A phenylalanine on a strand of the bacterial enzyme 8-oxo-dGTP diphosphatase is the landmark of the site this nanobody faces. Other aromatic and aliphatic side chains lie on the strands around it, and a nearby helix adds positive charge. Structures and outcomes here are model predictions, so experiments might show different effects on binding.

Target sequence: MIVVCGIVRKNSGLIICRRKKKPYESYWEFPGGKLEKGETKRQCLNRELGEELDIRVSIDRFFTVVSHNYDGVNIHLFCYLCSYLRGTIRLTEHQSFAVIRYSELLRFKLLEGNVKIAKKLKYLKFIN

Starting nanobody: EVQLVESGGGLVQAGGSLRLSCVASGITIRTYALAWYRQPPGNERDWVATIYLTAIAYADSVKGRFTVSRDNAKNTLYLQMNSLEPEDTATYYCWDDDTEIWGQGTLVTVSS

Structure prediction before any mutation:
Amino acid sequence: MIVVCGIVRKNSGLIICRRKKKPYESYWEFPGGKLEKGETKRQCLNRELGEELDIRVSIDRFFTVVSHNYDGVNIHLFCYLCSYLRGTIRLTEHQSFAVIRYSELLRFKLLEGNVKIAKKLKYLKFIN
Amino acid sequence: EVQLVESGGGLVQAGGSLRLSCVASGITIRTYALAWYRQPPGNERDWVATIYLTAIAYADSVKGRFTVSRDNAKNTLYLQMNSLEPEDTATYYCWDDDTEIWGQGTLVTVSS
């Protein structure tokens, strides 16, 4: 299963979202969603950020791909660096969100695939 | 001005091996997110593998049989395909995620 997410820079922080639905209710994640037929990963990310957060972003660069098995389902999570452009965050799929510094990411209860992403962000000193 | 040119396709018997090449120009492959896709006859393009820096991922259908790699000196992306099956029959495309450029493709036919 291909899933796409965005590391969305807003002001001096990154957007993370708290899951509403089981499984993994109340875990935090970078916003995104499942790739649909006929769309590119960048199209998917723009669609999902519009649907889930009601925002528009600039998708600046591919950051990484991580793979993780969640309860027998292999997820290939493609992650992009993004910059917030416009929109007021309105949640449709998540219970809450936060705009946090990248150094604070590992203090949140992240989904395991997103922990891998957060570790890579800290290792690469992404803010430079 | 970015171009991706695939080669190495052909006819191979099931259980065989084949190595595909994708020569890039206009970009330096070391720092770009590159991927292989394939289009089976009459179907949509399916993701096969991605390589970016140290990150590598494979579609479940090819994991353990296919290996993506690169030669930075030759600016070339490779796909080593082992234990080929008739279901691997497709046109294989090189893709650059950052520029959104496709190669023209190379045909692989796996006979039973």
């Amino acid at each position: 299963m291909i899933v796409v997410c965005g590391i969305v820079r807003k002001n001096s922080g990154l957007i993370i979202c708290r899951r509403k639905k089981k499984p993994y209710e109340s875990y935090w994640e970078f916003p995104g969603g499942k790739l649909e037929k006929g769309e590119t990963k960048r199209q998917c990310l723009n669609r999902e950020l519009g649907e889930e957060l009601d925002i528009r972003v600039s998708i600046d660069r591919f950051f990484t791909v991580v793979s993780h098995n969640y309860d027998g389902v292999n997820i290939h999570l493609f992650c992009y660096l993004c910059s917030y452009l416009r929109g007021t965050i309105r949640l449709t799929e998540h219970q809450s969100f936060a705009v946090i510094r990248y150094s604070e990411l590992l203090r949140f209860k992240l989904l395991e695939g997103n922990v891998k992403i957060a570790k890579k962000l800290k290792y690469l000193k992404f803010i430079n | 001005e970015v171009q991706l040119v695939e080669s190495g396709g052909g006819l191979v018997q099931a259980g065989g091996s084949l190595r595909l090449s994708c020569v890039a120009s206009g970009i330096t492959i070391r720092t770009y997110a590159l991927a292989w896709y394939r289009q089976p006859p009459g179907n949509e393009r399916d993701w096969v593998a991605t390589i970016y820096l140290t990150a590598i991922a494979y579609a479940d259908s090819v994991k353990g049989r296919f290996t993506v790699s690169r030669d930075n000196a030759k600016n070339t992306l490779y796909l080593q395909m082992n234990s080929l099956e008739p279901e691997d029959t497709a046109t294989y495309y090189c893709w650059d995620d950052d520029t959104e450029i496709w190669g023209q493709g190379t045909l692989v036919t796996v006979s039973s």

Numbering runs sequentially along each chain, without an antibody scheme. At the start, the binder's Ala33 and Tyr52 rest against that phenylalanine, target Phe62. Binder Trp47 covers target Ile2, His76 and Phe78, while binder Asp97 and Asp98 form salt bridges with target Arg42. Each trial mutates the working design, the best so far, and is compared with it.

## Trial 1: positions 50 and 52

Q: What does Thr50Val+Tyr52Trp do in CDR2?

A: It brings a large predicted loss. Binder Thr50 lies against target Phe78, and Tyr52 against target Phe62 and Phe63, but the variant cannot be placed reliably. The bulkier ring or the missing threonine hydroxyl could be responsible; the pair does not separate them.

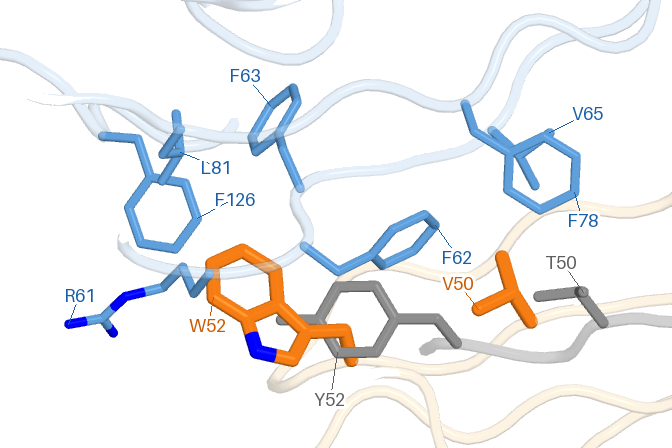
Thr50Val+Tyr52Trp near target Phe62, Phe63 and Phe78, with old side chains gray, new ones orange and target residues blue. These views use one predicted model apiece and draw its polar contacts as dashes; some don't hold up in repeat predictions, and the text doesn't count them.

## Trial 2: position 55

Q: How does Ala55Tyr in CDR2 fare?

A: It scores far below the working design. The alanine only grazes target Thr64, Val65 and Lys120, and tyrosine leaves the binding arrangement uncertain. Light contact may not mean there is room for a ring.

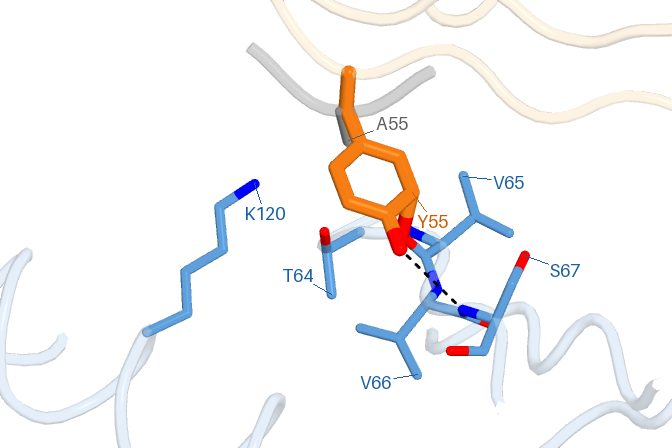
Ala55Tyr near target Thr64, Val65 and Lys120.

## Trial 3: position 55

Q: What about Ala55Ser?

A: It is predicted to be harmless, with no real gain, so alanine stays. Serine is nearly as small and adds hydrogen bonds to target Thr64 and Lys120. These may simply replace bonds to water.

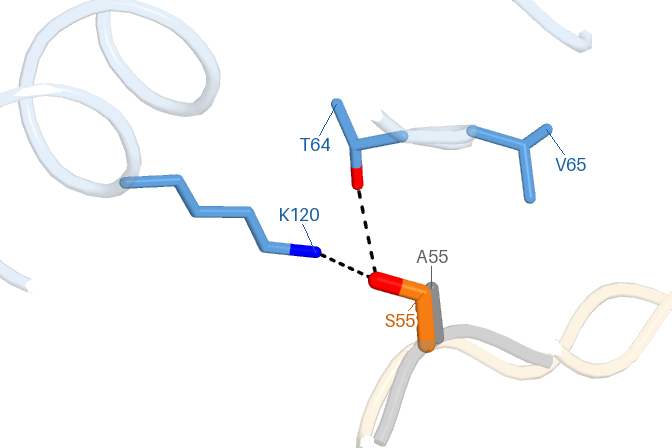
Ala55Ser with target Thr64, Val65 and Lys120.

## Trial 4: position 57

Q: What follows from Ala57Gln in CDR2?

A: A large predicted loss follows. The alanine's methyl group sits against target Val65, whereas the glutamine variant has no dependable placement. A longer, polar side chain probably fits this close, nonpolar contact poorly.

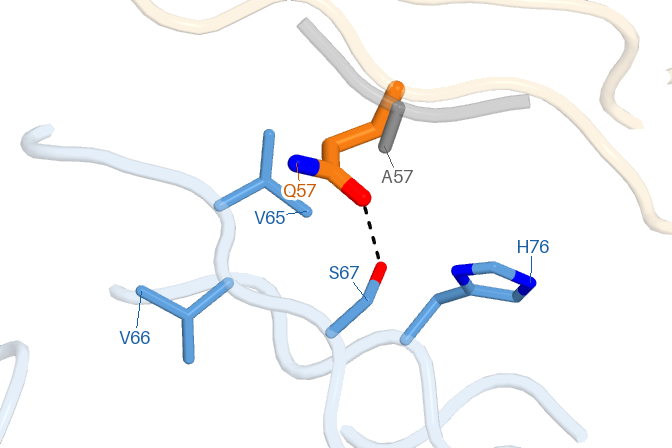
Ala57Gln near target Val65, Ser67 and His76.

## Trial 5: position 32

Q: How does Tyr32Ser in CDR1 compare?

A: It scores above the working design and is carried forward. Neither residue makes lasting contact with the target. Elsewhere, binder Asp97 now leans on target Phe62, and binder Asp98 hydrogen-bonds to that residue's backbone. Removing the ring may let CDR3 settle closer.

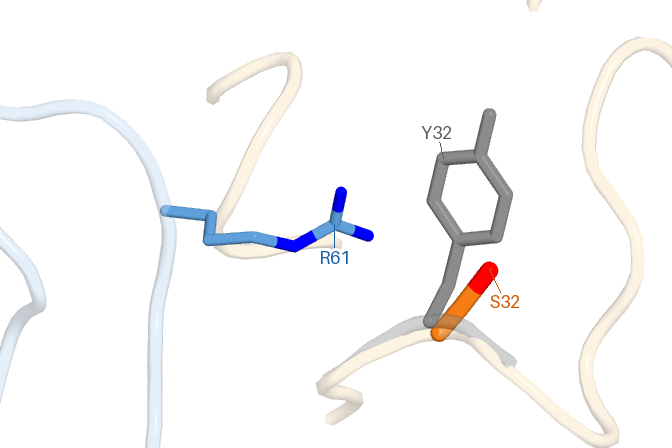
Tyr32Ser with target Arg61.

## Trial 6: positions 29 and 53

Q: What is the effect of Ile29Val+Leu53Arg, in CDR1 and CDR2?

A: The pair gives a predicted gain and joins Ser32 in the working design. Neither position consistently touches the target before or after. Contacts therefore do not explain the gain, and neither mutation can take the credit alone.

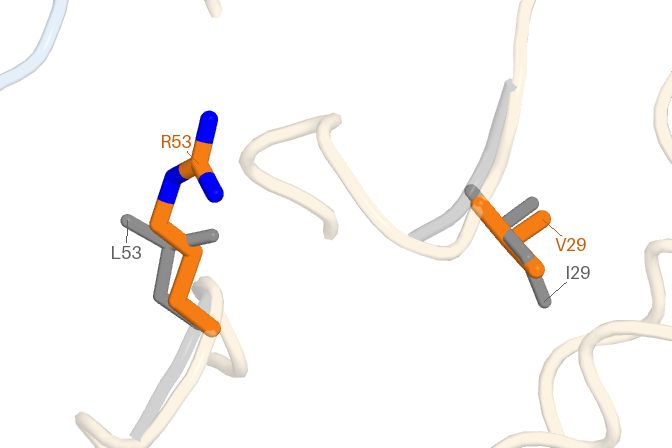
Ile29Val+Leu53Arg, with no target residue close enough to draw.

## Trial 7: position 98

Q: What does Asp98Tyr do in CDR3?

A: It is predicted to be harmful. The aspartate forms a salt bridge with target Arg42, lies against target Arg61 and hydrogen-bonds to the target's Phe62 backbone. Tyrosine merely brushes the target's Arg42 and Asp60. A neutral ring seems a poor substitute for a carboxylate between arginines.

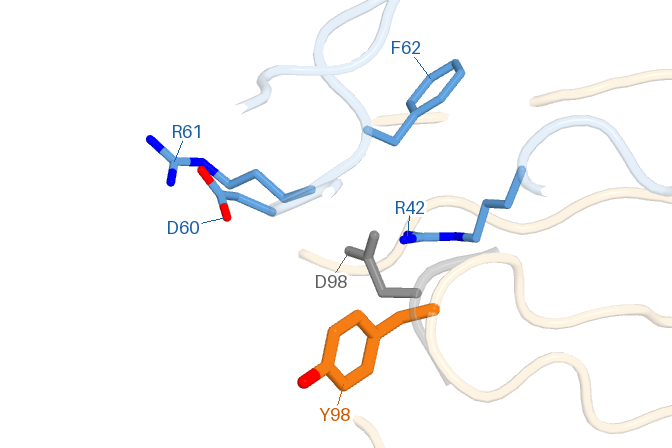
Asp98Tyr with target Arg42, Asp60, Arg61 and Phe62.

## Trial 8: positions 57 and 58

Q: How does Ala57His+Tyr58Thr in CDR2 fare?

A: It scores far below the working design. Binder Ala57 contacts target Val65, while Tyr58 by now only skims target His76. The variant has no trustworthy pose. Crowding at 57 would fit the glutamine result, though this pair cannot establish it.

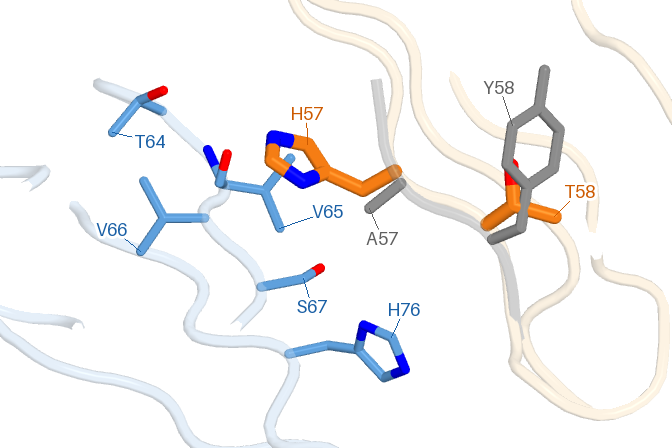
Ala57His+Tyr58Thr laid onto the earlier design's pose, near target Val65 and His76.

## Trial 9: positions 58 and 98

Q: What comes of Tyr58Arg+Asp98Gly?

A: The pair scores about level with the working design and is not kept. Arginine grazes target His76 as tyrosine does. Glycine gives up the salt bridge and backbone hydrogen bond, keeping only faint contact with target Arg42. Contacts do not explain why this costs so little; glycine's flexibility or the new arginine might compensate.

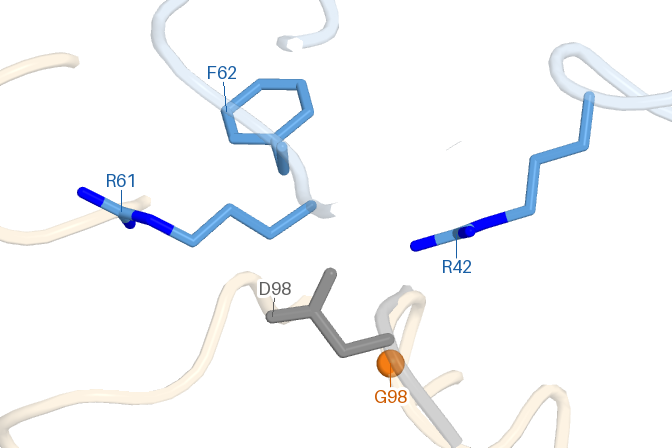
Asp98Gly with target Arg42, Arg61 and Phe62.

## Trial 10: position 58

Q: What does Tyr58Met do?

A: It is predicted to be harmless but no improvement, so tyrosine stays. Both side chains make only marginal contact with target His76, which suggests that the aromatic ring contributes little here.

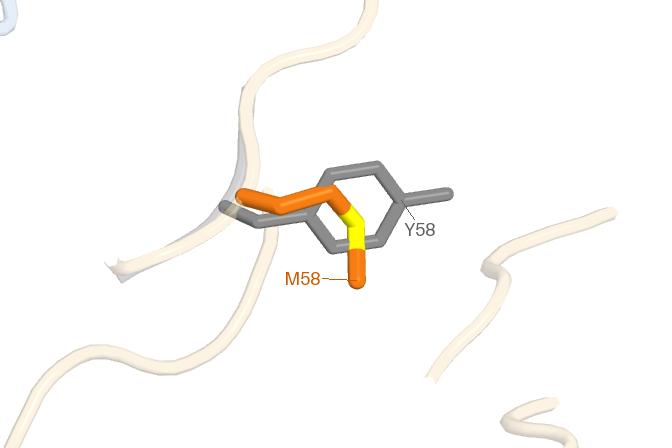
Tyr58Met, with no target residue close enough to draw.

## Trial 11: position 52

Q: How does Tyr52Gly compare?

A: The result is a large predicted loss. Glycine removes the ring that lies against target Phe62 and Phe63, and the binder's placement becomes uncertain. Lost packing is a likely cause, perhaps along with a looser loop.

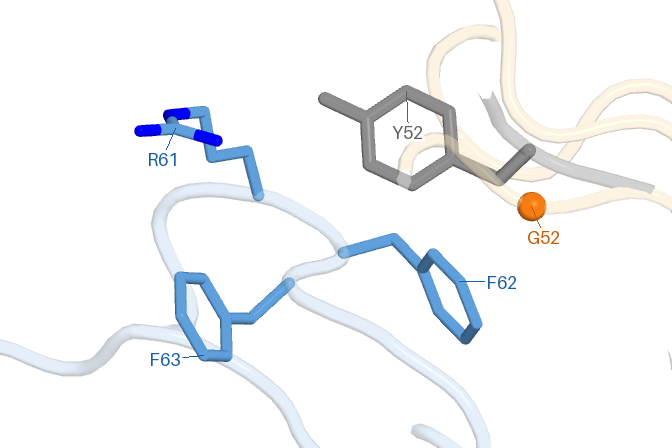
Tyr52Gly laid onto the earlier design's pose, with target Arg61, Phe62 and Phe63.

## Trial 12: position 57

Q: What does Ala57His do on its own?

A: It is predicted to be very harmful. With histidine replacing the methyl group against target Val65, no convincing pose emerges. This mutation is enough to account for trial 8, leaving Tyr58Thr's effect unknown. Like glutamine, histidine is probably too large or too polar here.

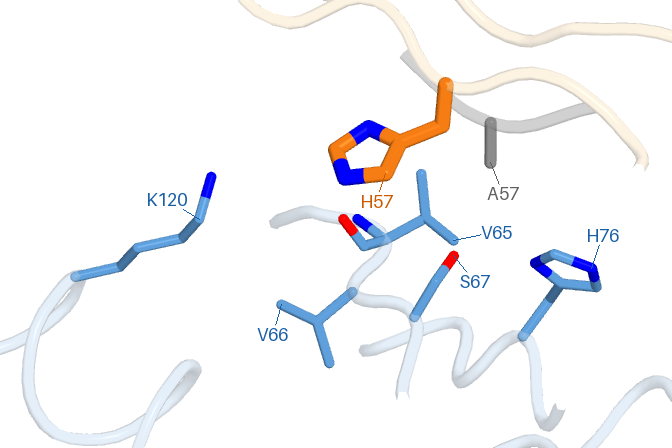
Ala57His near target Val65, Ser67 and His76.

## Trial 13: positions 33 and 55

Q: What about Ala33Met+Ala55Val, in CDR1 and CDR2?

A: Together they score far below the working design. Binder Ala33 rests on target Phe62, and Ala55 sits lightly beside target Thr64, Val65 and Lys120. The variant cannot be positioned with confidence. Both side chains grow, so either might crowd the target.

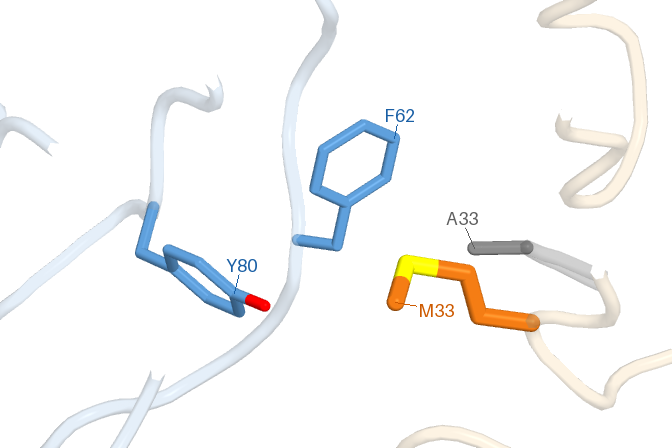
Ala33Met with target Phe62 and Tyr80.

## Trial 14: position 33

Q: How does Ala33Val fare?

A: It produces a large predicted loss. Valine still touches target Phe62, but binder Asp97 loses its packing against that residue. The branched side chain may hold the binder slightly away, disturbing a neighboring contact while keeping its own.

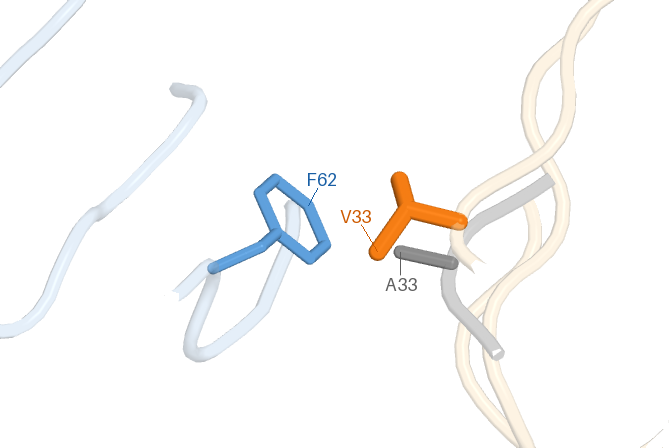
Ala33Val with target Phe62.

## Trial 15: position 52

Q: What is the effect of Tyr52Met?

A: It scores far below the working design. Methionine keeps contact with target Phe62 and Phe63 and also reaches target Thr64. Binder Thr54 gains a backbone hydrogen bond to target Lys120, while binder Thr50 shifts from target Phe78 to Phe62. The added contacts apparently do not repay the loss of a flat ring and the altered seating.

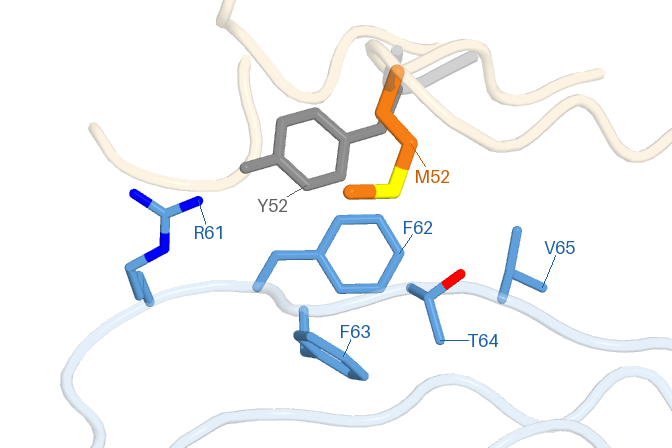
Tyr52Met with target Phe62, Phe63 and Thr64.

## Trial 16: position 100

Q: What does Glu100Asp do in CDR3?

A: It gives a predicted loss. Glutamate just reaches target Thr40 and Arg42, while aspartate, shorter by a methylene group, makes no stable contact. Since the charge is unchanged, reach may be what matters.

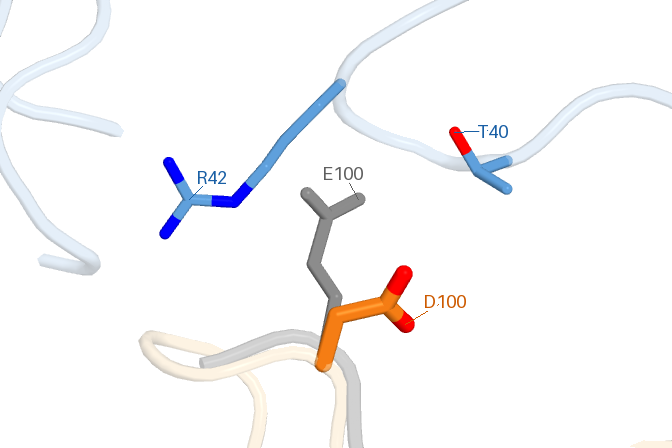
Glu100Asp with target Thr40 and Arg42.

## Trial 17: position 52

Q: How does Tyr52His compare?

A: It is predicted to be helpful and enters the working design. Histidine keeps a ring against target Phe62 and trades packing on target Phe63 for a hydrogen bond to its backbone. A compact ring with polar nitrogens seems well suited to a spot offering both an aromatic side chain and an accessible backbone.

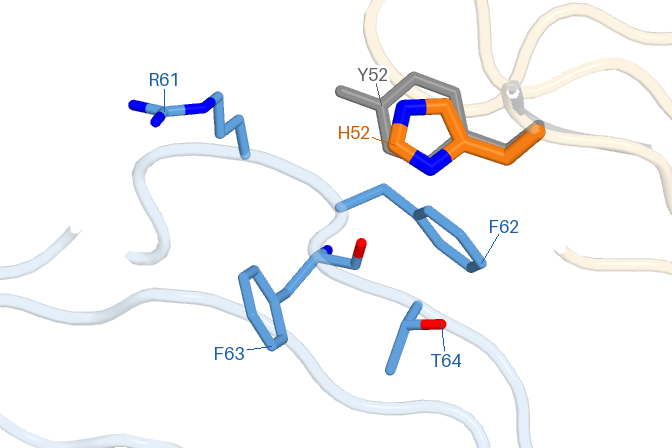
Tyr52His with target Phe62, Phe63 and Thr64.

## Trial 18: position 55

Q: What follows from Ala55Met?

A: It is predicted to be very harmful. Alanine fits beside target Thr64, Val65 and Lys120, but methionine leaves the complex without a reliable arrangement. With serine tolerated and tyrosine not, size is the simplest explanation.

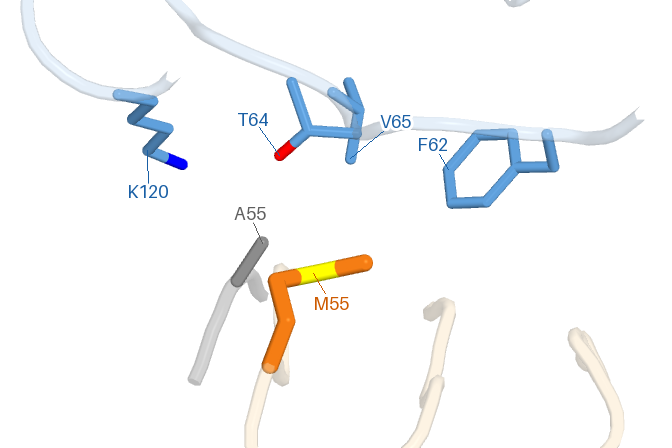
Ala55Met near target Thr64, Val65 and Lys120.

## Trial 19: position 98

Q: What does Asp98Ser do?

A: It brings a large predicted loss. Serine removes the carboxylate from among target Arg42, Arg61 and the Phe62 backbone, and the pose becomes uncertain. Lost charge may contribute but cannot be the whole explanation, since glycine is tolerated alongside Tyr58Arg.

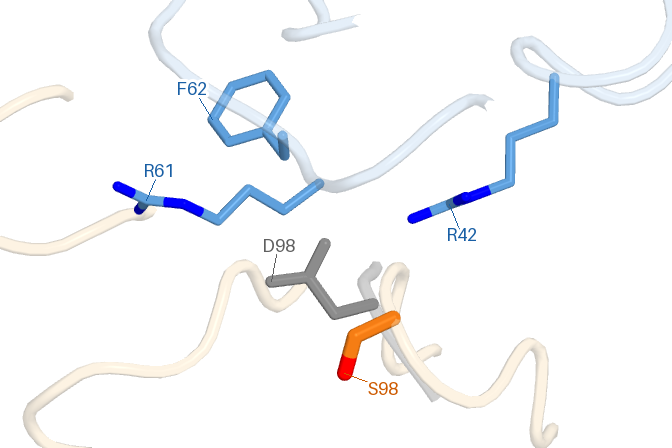
Asp98Ser with target Arg42, Arg61 and Phe62.

## The resulting design

The best design carries Ile29Val+Tyr32Ser+Tyr52His+Leu53Arg. It scores far above the starting nanobody, and its interface is predicted with confidence. Among the mutated residues, only His52 holds steady contact with the target.

Final sequence: EVQLVESGGGLVQAGGSLRLSCVASGITVRTSALAWYRQPPGNERDWVATIHRTAIAYADSVKGRFTVSRDNAKNTLYLQMNSLEPEDTATYYCWDDDTEIWGQGTLVTVSS

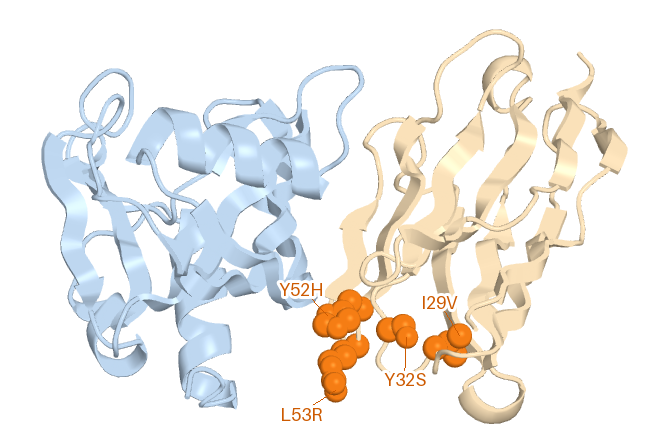
The final complex, with the target pale blue, the binder pale orange and side chains that differ from the start as orange spheres.

## What this target wants

The predictions favor a close fit around target Phe62: alanine at binder position 33 and a modest ring at 52, with histidine best because, it seems, it also bonds to the target's Phe63 backbone. Near target Thr64 and Val65, they favor alanine or serine at binder position 55 and alanine at 57.

Facing target Arg42, the favored design keeps acidic residues in CDR3: Asp97, Asp98 and the longer Glu100. Binder Asp97 also contacts target Phe62 and hydrogen-bonds to target Tyr80.

Framework contacts persist as well, although no trial tests them. Binder Trp47 covers target Ile2, His76 and Phe78, binder Tyr37 hydrogen-bonds to target Lys41, and binder Asp60 hydrogen-bonds to target Asn74 and His76. In CDR2, Thr50 lies against target Val65 and Phe78, while position 58 appears tolerant. Away from direct contact, the predictions favor Ser32 and the Val29 and Arg53 pair.

They argue against added bulk at binder positions 33, 55 and 57, glycine or methionine at 52, tyrosine or serine at 98, and shortening Glu100 to aspartate.